# Side-chain replacements in a nanobody modelled against UPF0251 protein FCL40_10695

## Sequences and site

Target, the gammaproteobacterial UPF0251 protein FCL40_10695 (possibly one domain of it): MPRPKLTRKVRCRAPFSLYKPNGVPGKDLIKLPLGADELEAMRLTDMEGMSQQQAAQEMGVSRQTLGNIVTSARRKVVSALVRGQALEMESSLPFDPEQEEQ

Starting binder, a 123-residue nanobody: QVKLEESGGGSVQAGGSLRLSCAASGHISNLNGMGWFRQVPGKEREGVARIDTVFGDTWYADSVRDRFTISQDNAKNTVYLQMNSLKLEDTAIYYCTLSRYSGYSGEVEYRVWGQGTQVTVSS

A model of the two together, with the target as the first chain:
């Protein structure tokens, strides 16, 4: 269940809008939408190695909220790998006319 | 195109039960939610129940939480709403929806709506 939208700081965007199994047309795949907050949470905790407390501070959310975001994100990534589904990035990088980071 | 086939509505006395069904067909691979809204004439639609069709997580409005159960049959792209202990205030038109959401707290996009199924609860 989605929670009400809160102030969040997201500093990354995926370089592509769709990650999928090779050799299967994307239109025929179940697509798991991966939100910008979910990608950022995994970047901070799983790629950058921050604690959930540190990552929560970076994102401007509570540690419990960050933990829920990370859990949701990891579930989607693992499901895509195990079940042969696609990940659809809701915050991919186009040519970027605006920066999120100051 | 995506189609929703709704069934299961009707009239029942207070305290009774009904089961709604909603079957989805067509290109639905990018949709990850199904559920119901209801509307009393003259009022805004309100959410009743929703299920994440990929993972099975459920959400219920507080007014129905312990009385209604949403479930799915993924093989048939069908969801069910079991409505128990029905009350007069449950009388409404019930609309099945297909939705998509991304992010943990992102907005839910209700992309497809059913035609609506009347549920009438009488004393």
């Amino acid at each position: 269940m989605p929670r009400p939208k809160l102030t969040r700081k997201v500093r990354c965007r995926a370089p592509f809008s769709l990650y999928k199994p090779n050799g299967v047309p994307g239109k025929d795949l179940i697509k798991l939408p991966l939100g910008a907050d979910e990608l950022e949470a995994m970047r901070l905790t799983d790629m950058e190695g921050m604690s959930q407390q540190q990552a929560a501070q970076e994102m401007g959310v509570s540690r419990q909220t960050l933990g829920n975001i990370v859990t949701s994100a990891r579930r989607k990534v693992v499901s895509a790998l195990v079940r042969g589904q696609a990940l659809e990035m809701e915050s991919s990088l186009p040519f970027d006319p605006e920066q999120e980071e100051q | 195109q995506v189609k929703l086939e709704e069934s299961g509505g009707g009239s029942v006395q207070a305290g009774g039960s009904l089961r709604l069904s909603c079957a989805a067909s067509g290109h639905i691979s990018n949709l990850n939610g199904m559920g119901w809204f209801r509307q009393v004439p003259g009022k805004e639609r309100e959410g009743v129940a929703r299920i994440d069709t990929v993972f099975g997580d459920t959400w219920y409005a507080d007014s129905v939480r312990d009385r209604f159960t949403i479930s799915q049959d993924n093989a048939k792209n069908t969801v069910y709403l079991q409505m128990n202990s029905l009350k007069l205030e449950d009388t409404a038109i019930y609309y099945c929806t297909l939705s998509r959401y991304s992010g943990y707290s992102g907005e839910v996009e209700y992309r497809v709506w059913g035609q609506g199924t009347q549920v009438t609860v009488s004393s």

Residues are numbered sequentially along each chain, without an antibody numbering scheme. All structures and outcomes here were computed, and no affinity was measured.

The site combined the target's N-terminal tail, strands containing K31 to L34 and E88 to M89, and helical surfaces bearing D37, E38, N68, I69 and R75. The binder's CDR1 lay along target K31, CDR2 faced target L32 and R75, and CDR3 reached from target P33 and E90 across to N68. Each variant was made from, and compared with, the best design to that point, called the template. Replacements always refer to the binder.

## CDR2 and the middle of CDR3

Variant 1 combined S102W and R111E. Binder S102 rested against target P33 and E90, while R111 had no stable contact. When the pair was introduced, predicted binding held about steady, and the template was retained. W102 also reached target L34, G35, E88 and M89, and E111 remained unengaged. Backbone hydrogen bonds from binder V54 to target R83 and from binder G103 to target E38 disappeared, perhaps offsetting the broader packing.

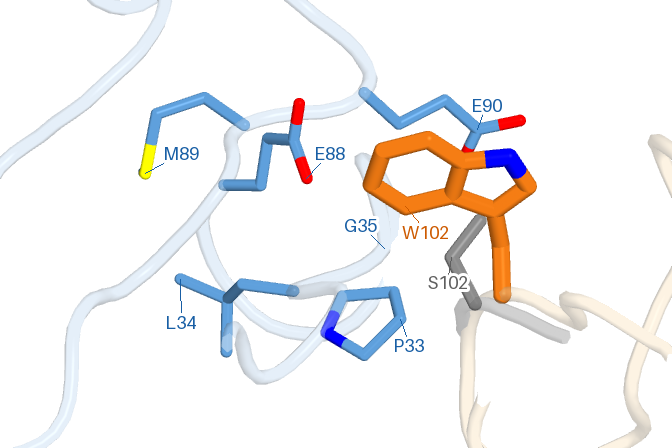
S102W, with the old side chain in gray, the new one in orange and target residues, including P33, L34 and E90, in blue. In every panel, a dashed line is a polar contact in that particular model; a bond that most other predictions lack is treated as absent in the text.

Variant 2 carried F55I and S105Y. Binder F55 lay against target R75, K76 and S79, with a backbone hydrogen bond to R75, and S105 only grazed target K5, R8 and D37. Making these replacements sent predicted binding down, and they were dropped. The complex could not be modelled reliably. Isoleucine may have covered the long basic side chains less well than a flat ring, or tyrosine may have crowded the tail.

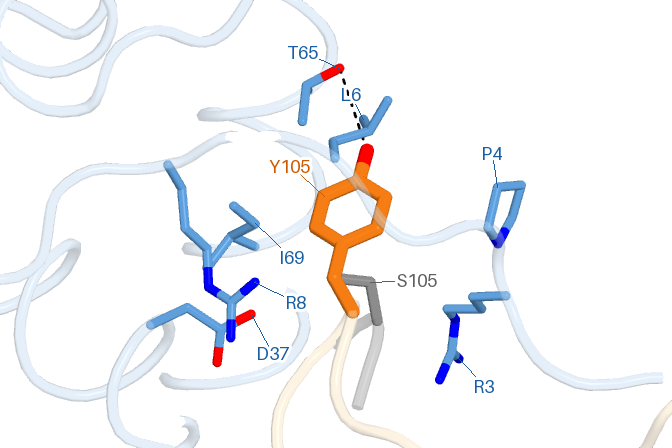
S105Y near target R3, R8 and D37.

Variant 3 contained only G103R, at a glycine whose backbone hydrogen-bonded to target E38. Engineered into the template, it loosened predicted binding and was rejected. No dependable pose emerged. Despite the nearby target acids, the loop may have lacked room for a side chain or needed a backbone shape that favors glycine.

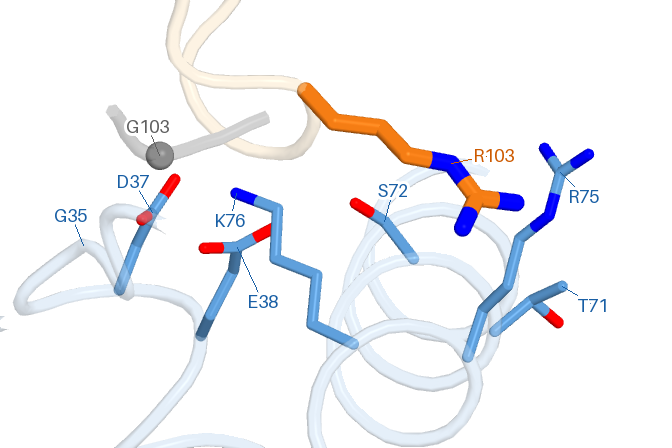
G103R overlaid on the template's pose, near target D37, E38 and K76.

Variant 4 brought together H27N, F55L and R100H. Binder H27 touched target K27, F55 covered the helix at target R75, and R100 met target P33 while forming salt bridges with E88 and E90. Given these replacements, the binder was predicted to bind worse, so none was kept. Its placement was uncertain. A shorter, mostly neutral histidine would struggle to sustain those salt bridges, although the other replacements could also have been responsible.

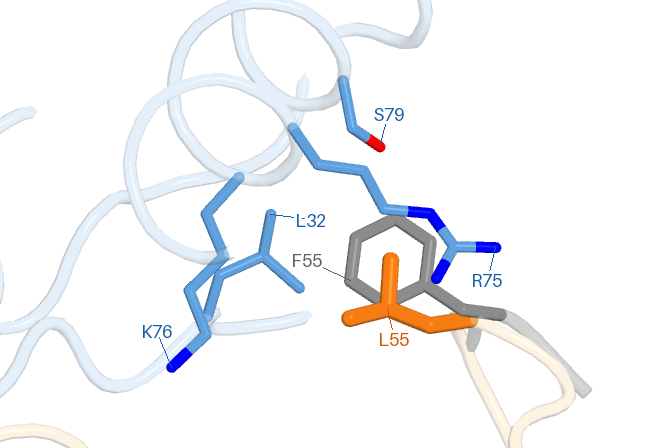
F55L overlaid on the template's pose, beside target L32, R75, K76 and S79.

Variant 5 paired V54I with G103S. Binder V54 contacted target L32 and made a backbone hydrogen bond to R83, and G103 made its bond to target E38. The pair was expected to lower affinity and was discarded. No trustworthy structure resulted. Even serine may have been too much at position 103, but the extra bulk at 54 was not tested separately.

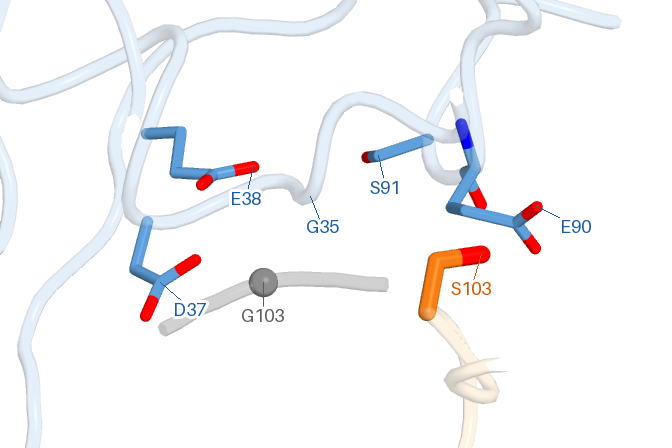
G103S overlaid on the template's pose, near target G35, D37 and E38.

Variant 6 introduced S102N and G103E, at the neighbors that met target P33 and E90 and target E38, respectively. Here, predicted binding got worse, and the template stood. The pose was again unresolved. Glutamate could have been repelled by this acidic region, but a need for glycine would account more simply for all the results at 103.

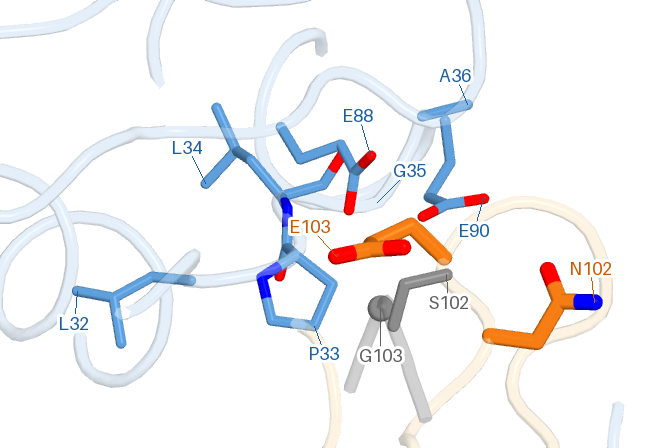
G103E and S102N overlaid on the template's pose, near target P33, G35 and E90.

## The CDR1 edge and the flanks of CDR3

Variant 7 was S29T alone. Binder S29 shared a backbone-to-backbone hydrogen bond with target K31. When threonine was introduced, predicted binding barely moved, leaving the template in place. T29 kept the bond and added contact with target L29 and I30, while binder S102 lost touch with target E90. The extra methyl group apparently fitted without offering much by itself.

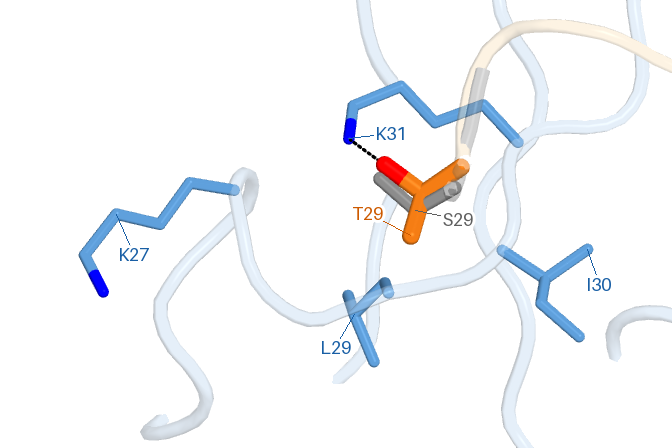
S29T alongside target L29, I30 and K31.

Variant 8 combined Y104M and G106L. Binder Y104 lay against target N68 and I69, hydrogen-bonding to N68 and, through its backbone, to D37. G106 had no persistent contact. With these replacements made, predicted binding went down, and both were abandoned. The model gave no reliable arrangement. Methionine lacks tyrosine's hydroxyl, and leucine may have restricted a flexible turn, so either could have contributed.

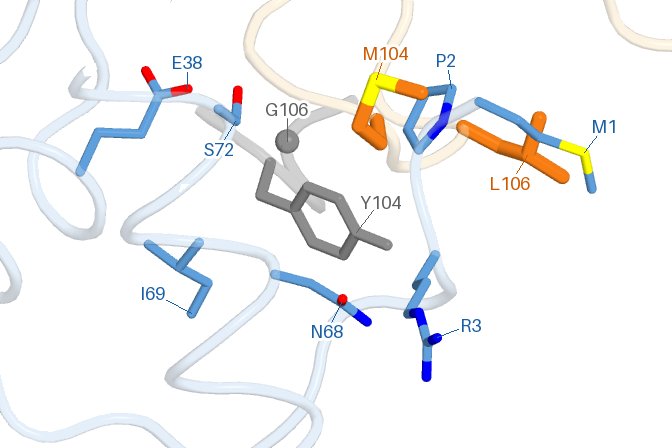
Y104M and G106L overlaid on the template's pose, with target R3, N68 and I69.

Variant 9 joined S29T, at the backbone pairing with target K31, to Y101E, where tyrosine only brushed target P33. Engineered together, they tightened predicted binding, and this variant became the template. E101 formed a salt bridge with target R3. T29 touched target L29 and I30 and added hydrogen bonds to K31 and the L29 backbone. Binder W59 gained contact with target P2, while the bond from binder G103 to target E38 was lost. Because S29T alone had been neutral, the gain probably required the glutamate, whose charge suited the basic tail.

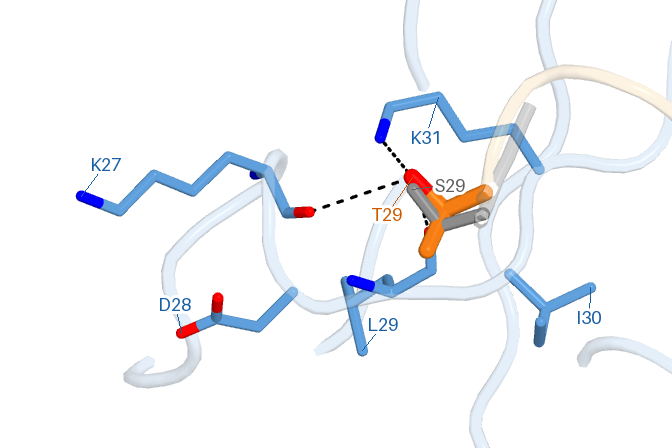
S29T beside target K27, L29, I30 and K31.

Variant 10 carried R100S and S105D. Binder R100 contacted target P33 and paired with E88, whereas S105 skimmed the target's tail and D37. Given both replacements, the binder was predicted to bind far worse, and neither was retained. No credible pose was obtained. Serine could not span the distance to target E88 as arginine had, a plausible cause, though aspartate near target D37 may have added a penalty.

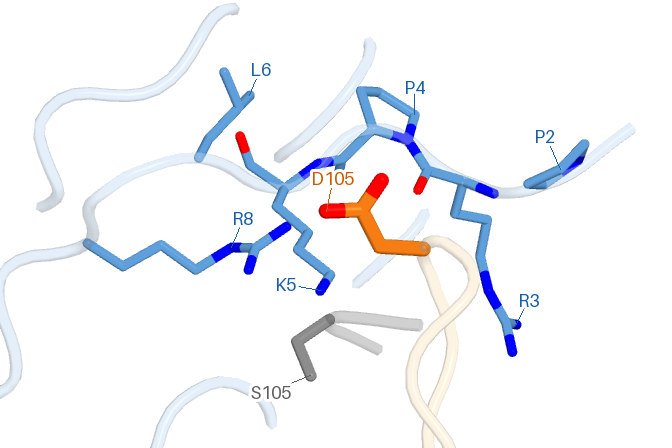
S105D overlaid on the template's pose, near target R3, K5 and R8.

## Between the target's tail and strands

Variant 11 paired S102Y with E107R. Binder S102 now made only glancing contact with target P33, L34 and G35, and E107 formed a salt bridge with target K5. The pair was expected to leave affinity about the same and was not adopted. Y102 rested on target P33 and E90, and R107 bridged to E90, but binder E101 lost its bridge to target R3. These gains and the surrendered charge pairs may have cancelled.

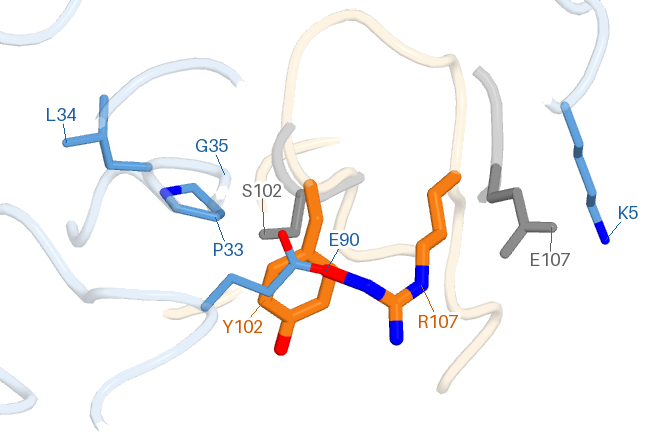
S102Y and E107R with target K5, P33 and E90.

Variant 12 contained H27R, W59M and R100A. Binder H27 touched target K27, W59 touched target M1 and P2, and R100 engaged target P33 and E88. For this combination, predicted binding got much worse, and the template was unchanged. The interface could not be placed with confidence. Removing R100 had again accompanied a loss, although an arginine beside target K27 and the missing tryptophan ring were also possible causes.

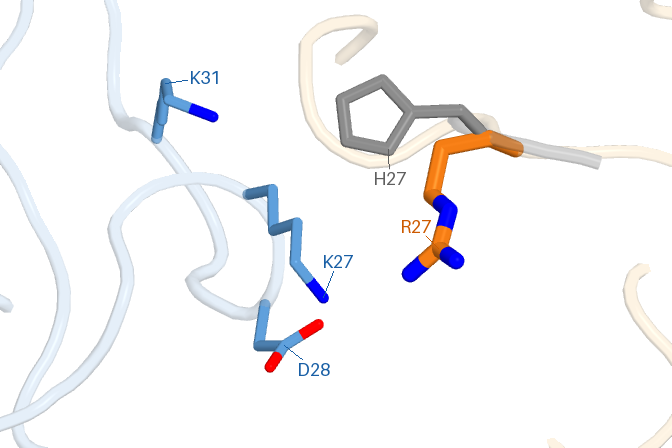
H27R near target K27, D28 and K31.

Variant 13 isolated E107R, at the glutamate paired with target K5. When it was introduced, predicted binding stayed roughly level, and it was not carried forward. R107 found no lasting partner. The K5 salt bridge therefore seemed dispensable, and arginine alone brought no evident benefit.

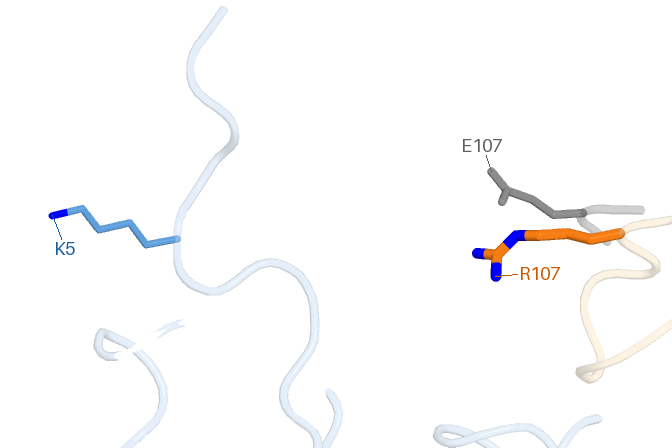
E107R near target K5.

Variant 14 combined S102W and E107R, replacing the serine that skimmed target P33 to G35 and the glutamate paired with target K5. With both made, predicted binding went up, and this became the template. W102 spread across target P33, L34, E88, M89 and E90, R107 bridged to target E90, and the backbone of binder Y104 bonded to target R8. Contacts from binder W59 to target P2 and from binder E101 to target R3 were lost.

Comparison with variants 11 and 13 indicated that tryptophan mattered here, probably because it covered more of the strands than tyrosine or serine. It had brought no net gain in variant 1, however, so it may have needed R107 or other features of its surroundings.

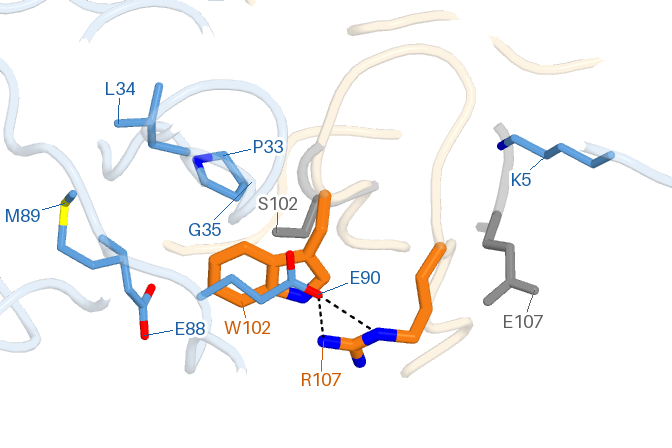
S102W and E107R with target P33, L34, E88, M89 and E90.

## Inner loop positions and the CDR3 tip

Variant 15 introduced L31F, S99G and Y104E. Binder L31 and S99 had no stable target contact. Y104 lay against target N68, I69 and S72, with backbone hydrogen bonds to R8 and D37. Engineered into the template, the set strengthened predicted binding and was carried forward. The pose shifted, and E104 formed a salt bridge with target R8 while still touching N68 and I69, although it sat near the like-charged D37.

Binder N30 gained a hydrogen bond to target K31, and T29 lost its bond to the target L29 backbone. Binder W102 reached target R3, which also came close to the positive charge of binder R107. The new salt bridge was a plausible source of the gain, but F31 and G99, still without target contacts, could have reshaped the loops.

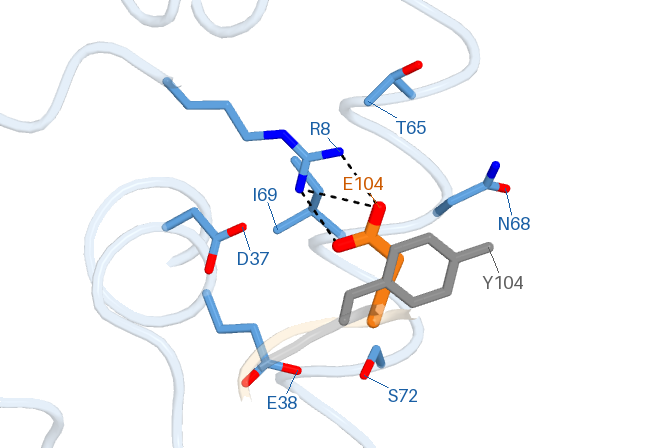
Y104E among target R8, D37, N68 and I69.

Variant 16 made the single replacement G33A, at a CDR1 position with no steady contact. Given alanine, the binder was predicted to bind better, and the variant became the template. A33 made no steady contact either, but binder E104 now touched target S72 and was no longer close to D37. The effect was presumably indirect, perhaps through a firmer loop base.

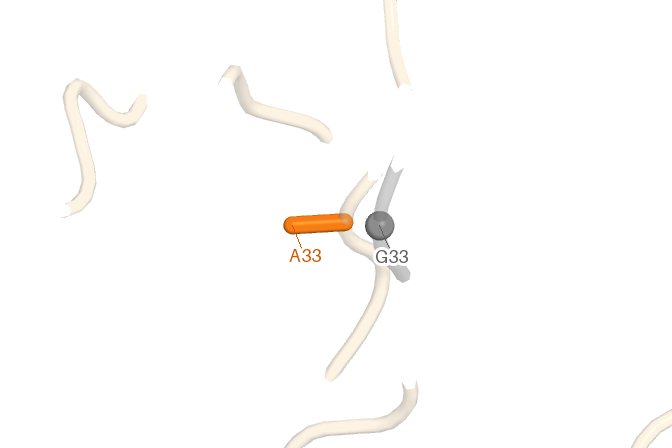
G33A, with no target residue close enough to be drawn.

Variant 17 paired W102G with E104Y. Binder W102 covered target R3 and the surface around P33 and M89, while E104 bridged to target R8 and touched N68, I69 and S72. The pair was expected to lower affinity sharply and was rejected. In a shifted pose, G102 made only backbone hydrogen bonds, to target G35 and K76, and Y104 touched target N68 and I69 without the salt bridge. Binder G103 lost bonds it had made in the template to target E38 and K76, and binder F37 left target M1. Backbone bonds apparently could not make up for losing the ring and the charge together.

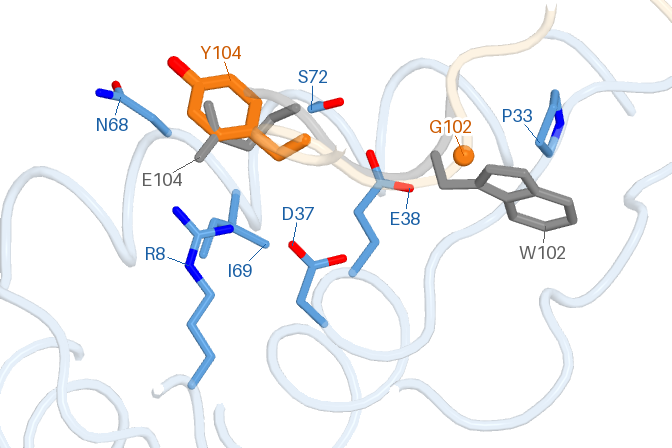
W102G and E104Y with target R8, P33, N68 and I69.

Variant 18 comprised T29S, W102S and R107E. Binder T29 lay along target K27, L29 and K31, and W102 covered the strands. R107 bridged to target E90, touched P4 and L6, and bonded to the P4 backbone. With these reversions, predicted binding got far worse, and the template was kept. S29 preserved the backbone pairing with target K31, but S102 lost steady contact and E107 merely grazed target K5. Binder G103 again lost its bonds. Together with variant 14, this pointed to positions 102 and 107, although T29S was not isolated on this template.

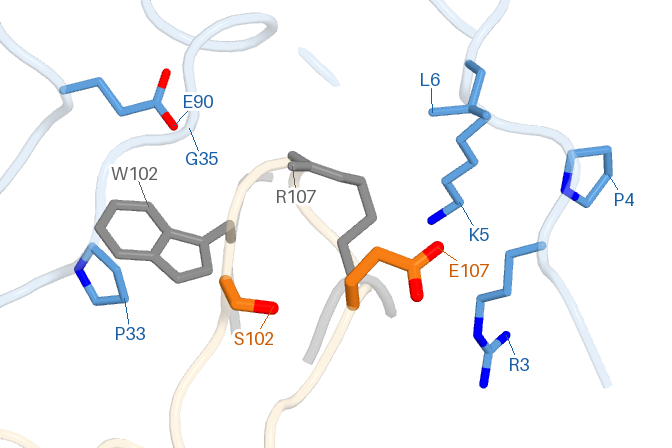
W102S and R107E with target R3, K5, P33 and E90.

## The assembled interface

Variant 16 was the best design overall: QVKLEESGGGSVQAGGSLRLSCAASGHITNFNAMGWFRQVPGKEREGVARIDTVFGDTWYADSVRDRFTISQDNAKNTVYLQMNSLKLEDTAIYYCTLGREWGESGRVEYRVWGQGTQVTVSS

It carried S29T, L31F, G33A, S99G, Y101E, S102W, Y104E and E107R. Its interface was modelled with confidence, and it was predicted to bind far better than the starting nanobody.

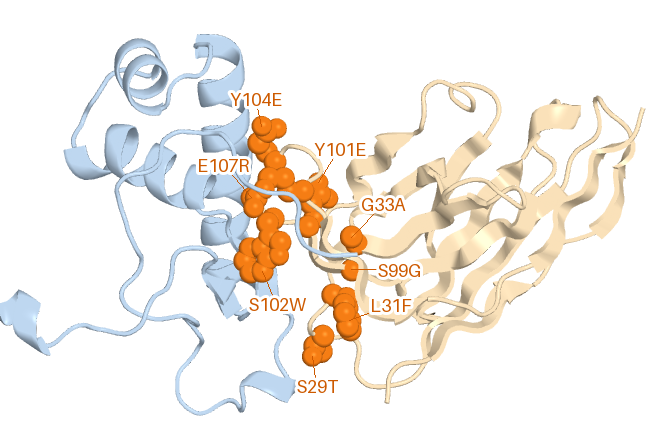
The final complex, with the target in pale blue, the binder in pale orange and side chains that differ from the start as orange spheres.

The predictions favored a CDR3 that combined broad packing with charges matched to individual partners. Position 102 suited a large tryptophan ring over target P33, L34 and M89, accompanied by arginines at 100 and 107 for target E88 and E90. Position 103 favored glycine, with its backbone available to target E38 and K76. The best design placed glutamate at 104, facing target R8, though that replacement was never tested alone. Binder E109 paired with target R3, whereas the earlier bridge from E101 did not persist.

Around this core, the favored design kept threonine at 29 along target K31, phenylalanine at 55 against target L32 and the R75 helix, and aspartate at 57 paired with R75. Binder F37, Y110 and W113 surrounded target M1, and alanine was preferred to glycine at binder position 33, away from direct contact. The predictions argued against adding a side chain at 103 and, on the evidence of combined replacements only, against shortening R100, shrinking W102 or exchanging the F55 ring for an aliphatic group.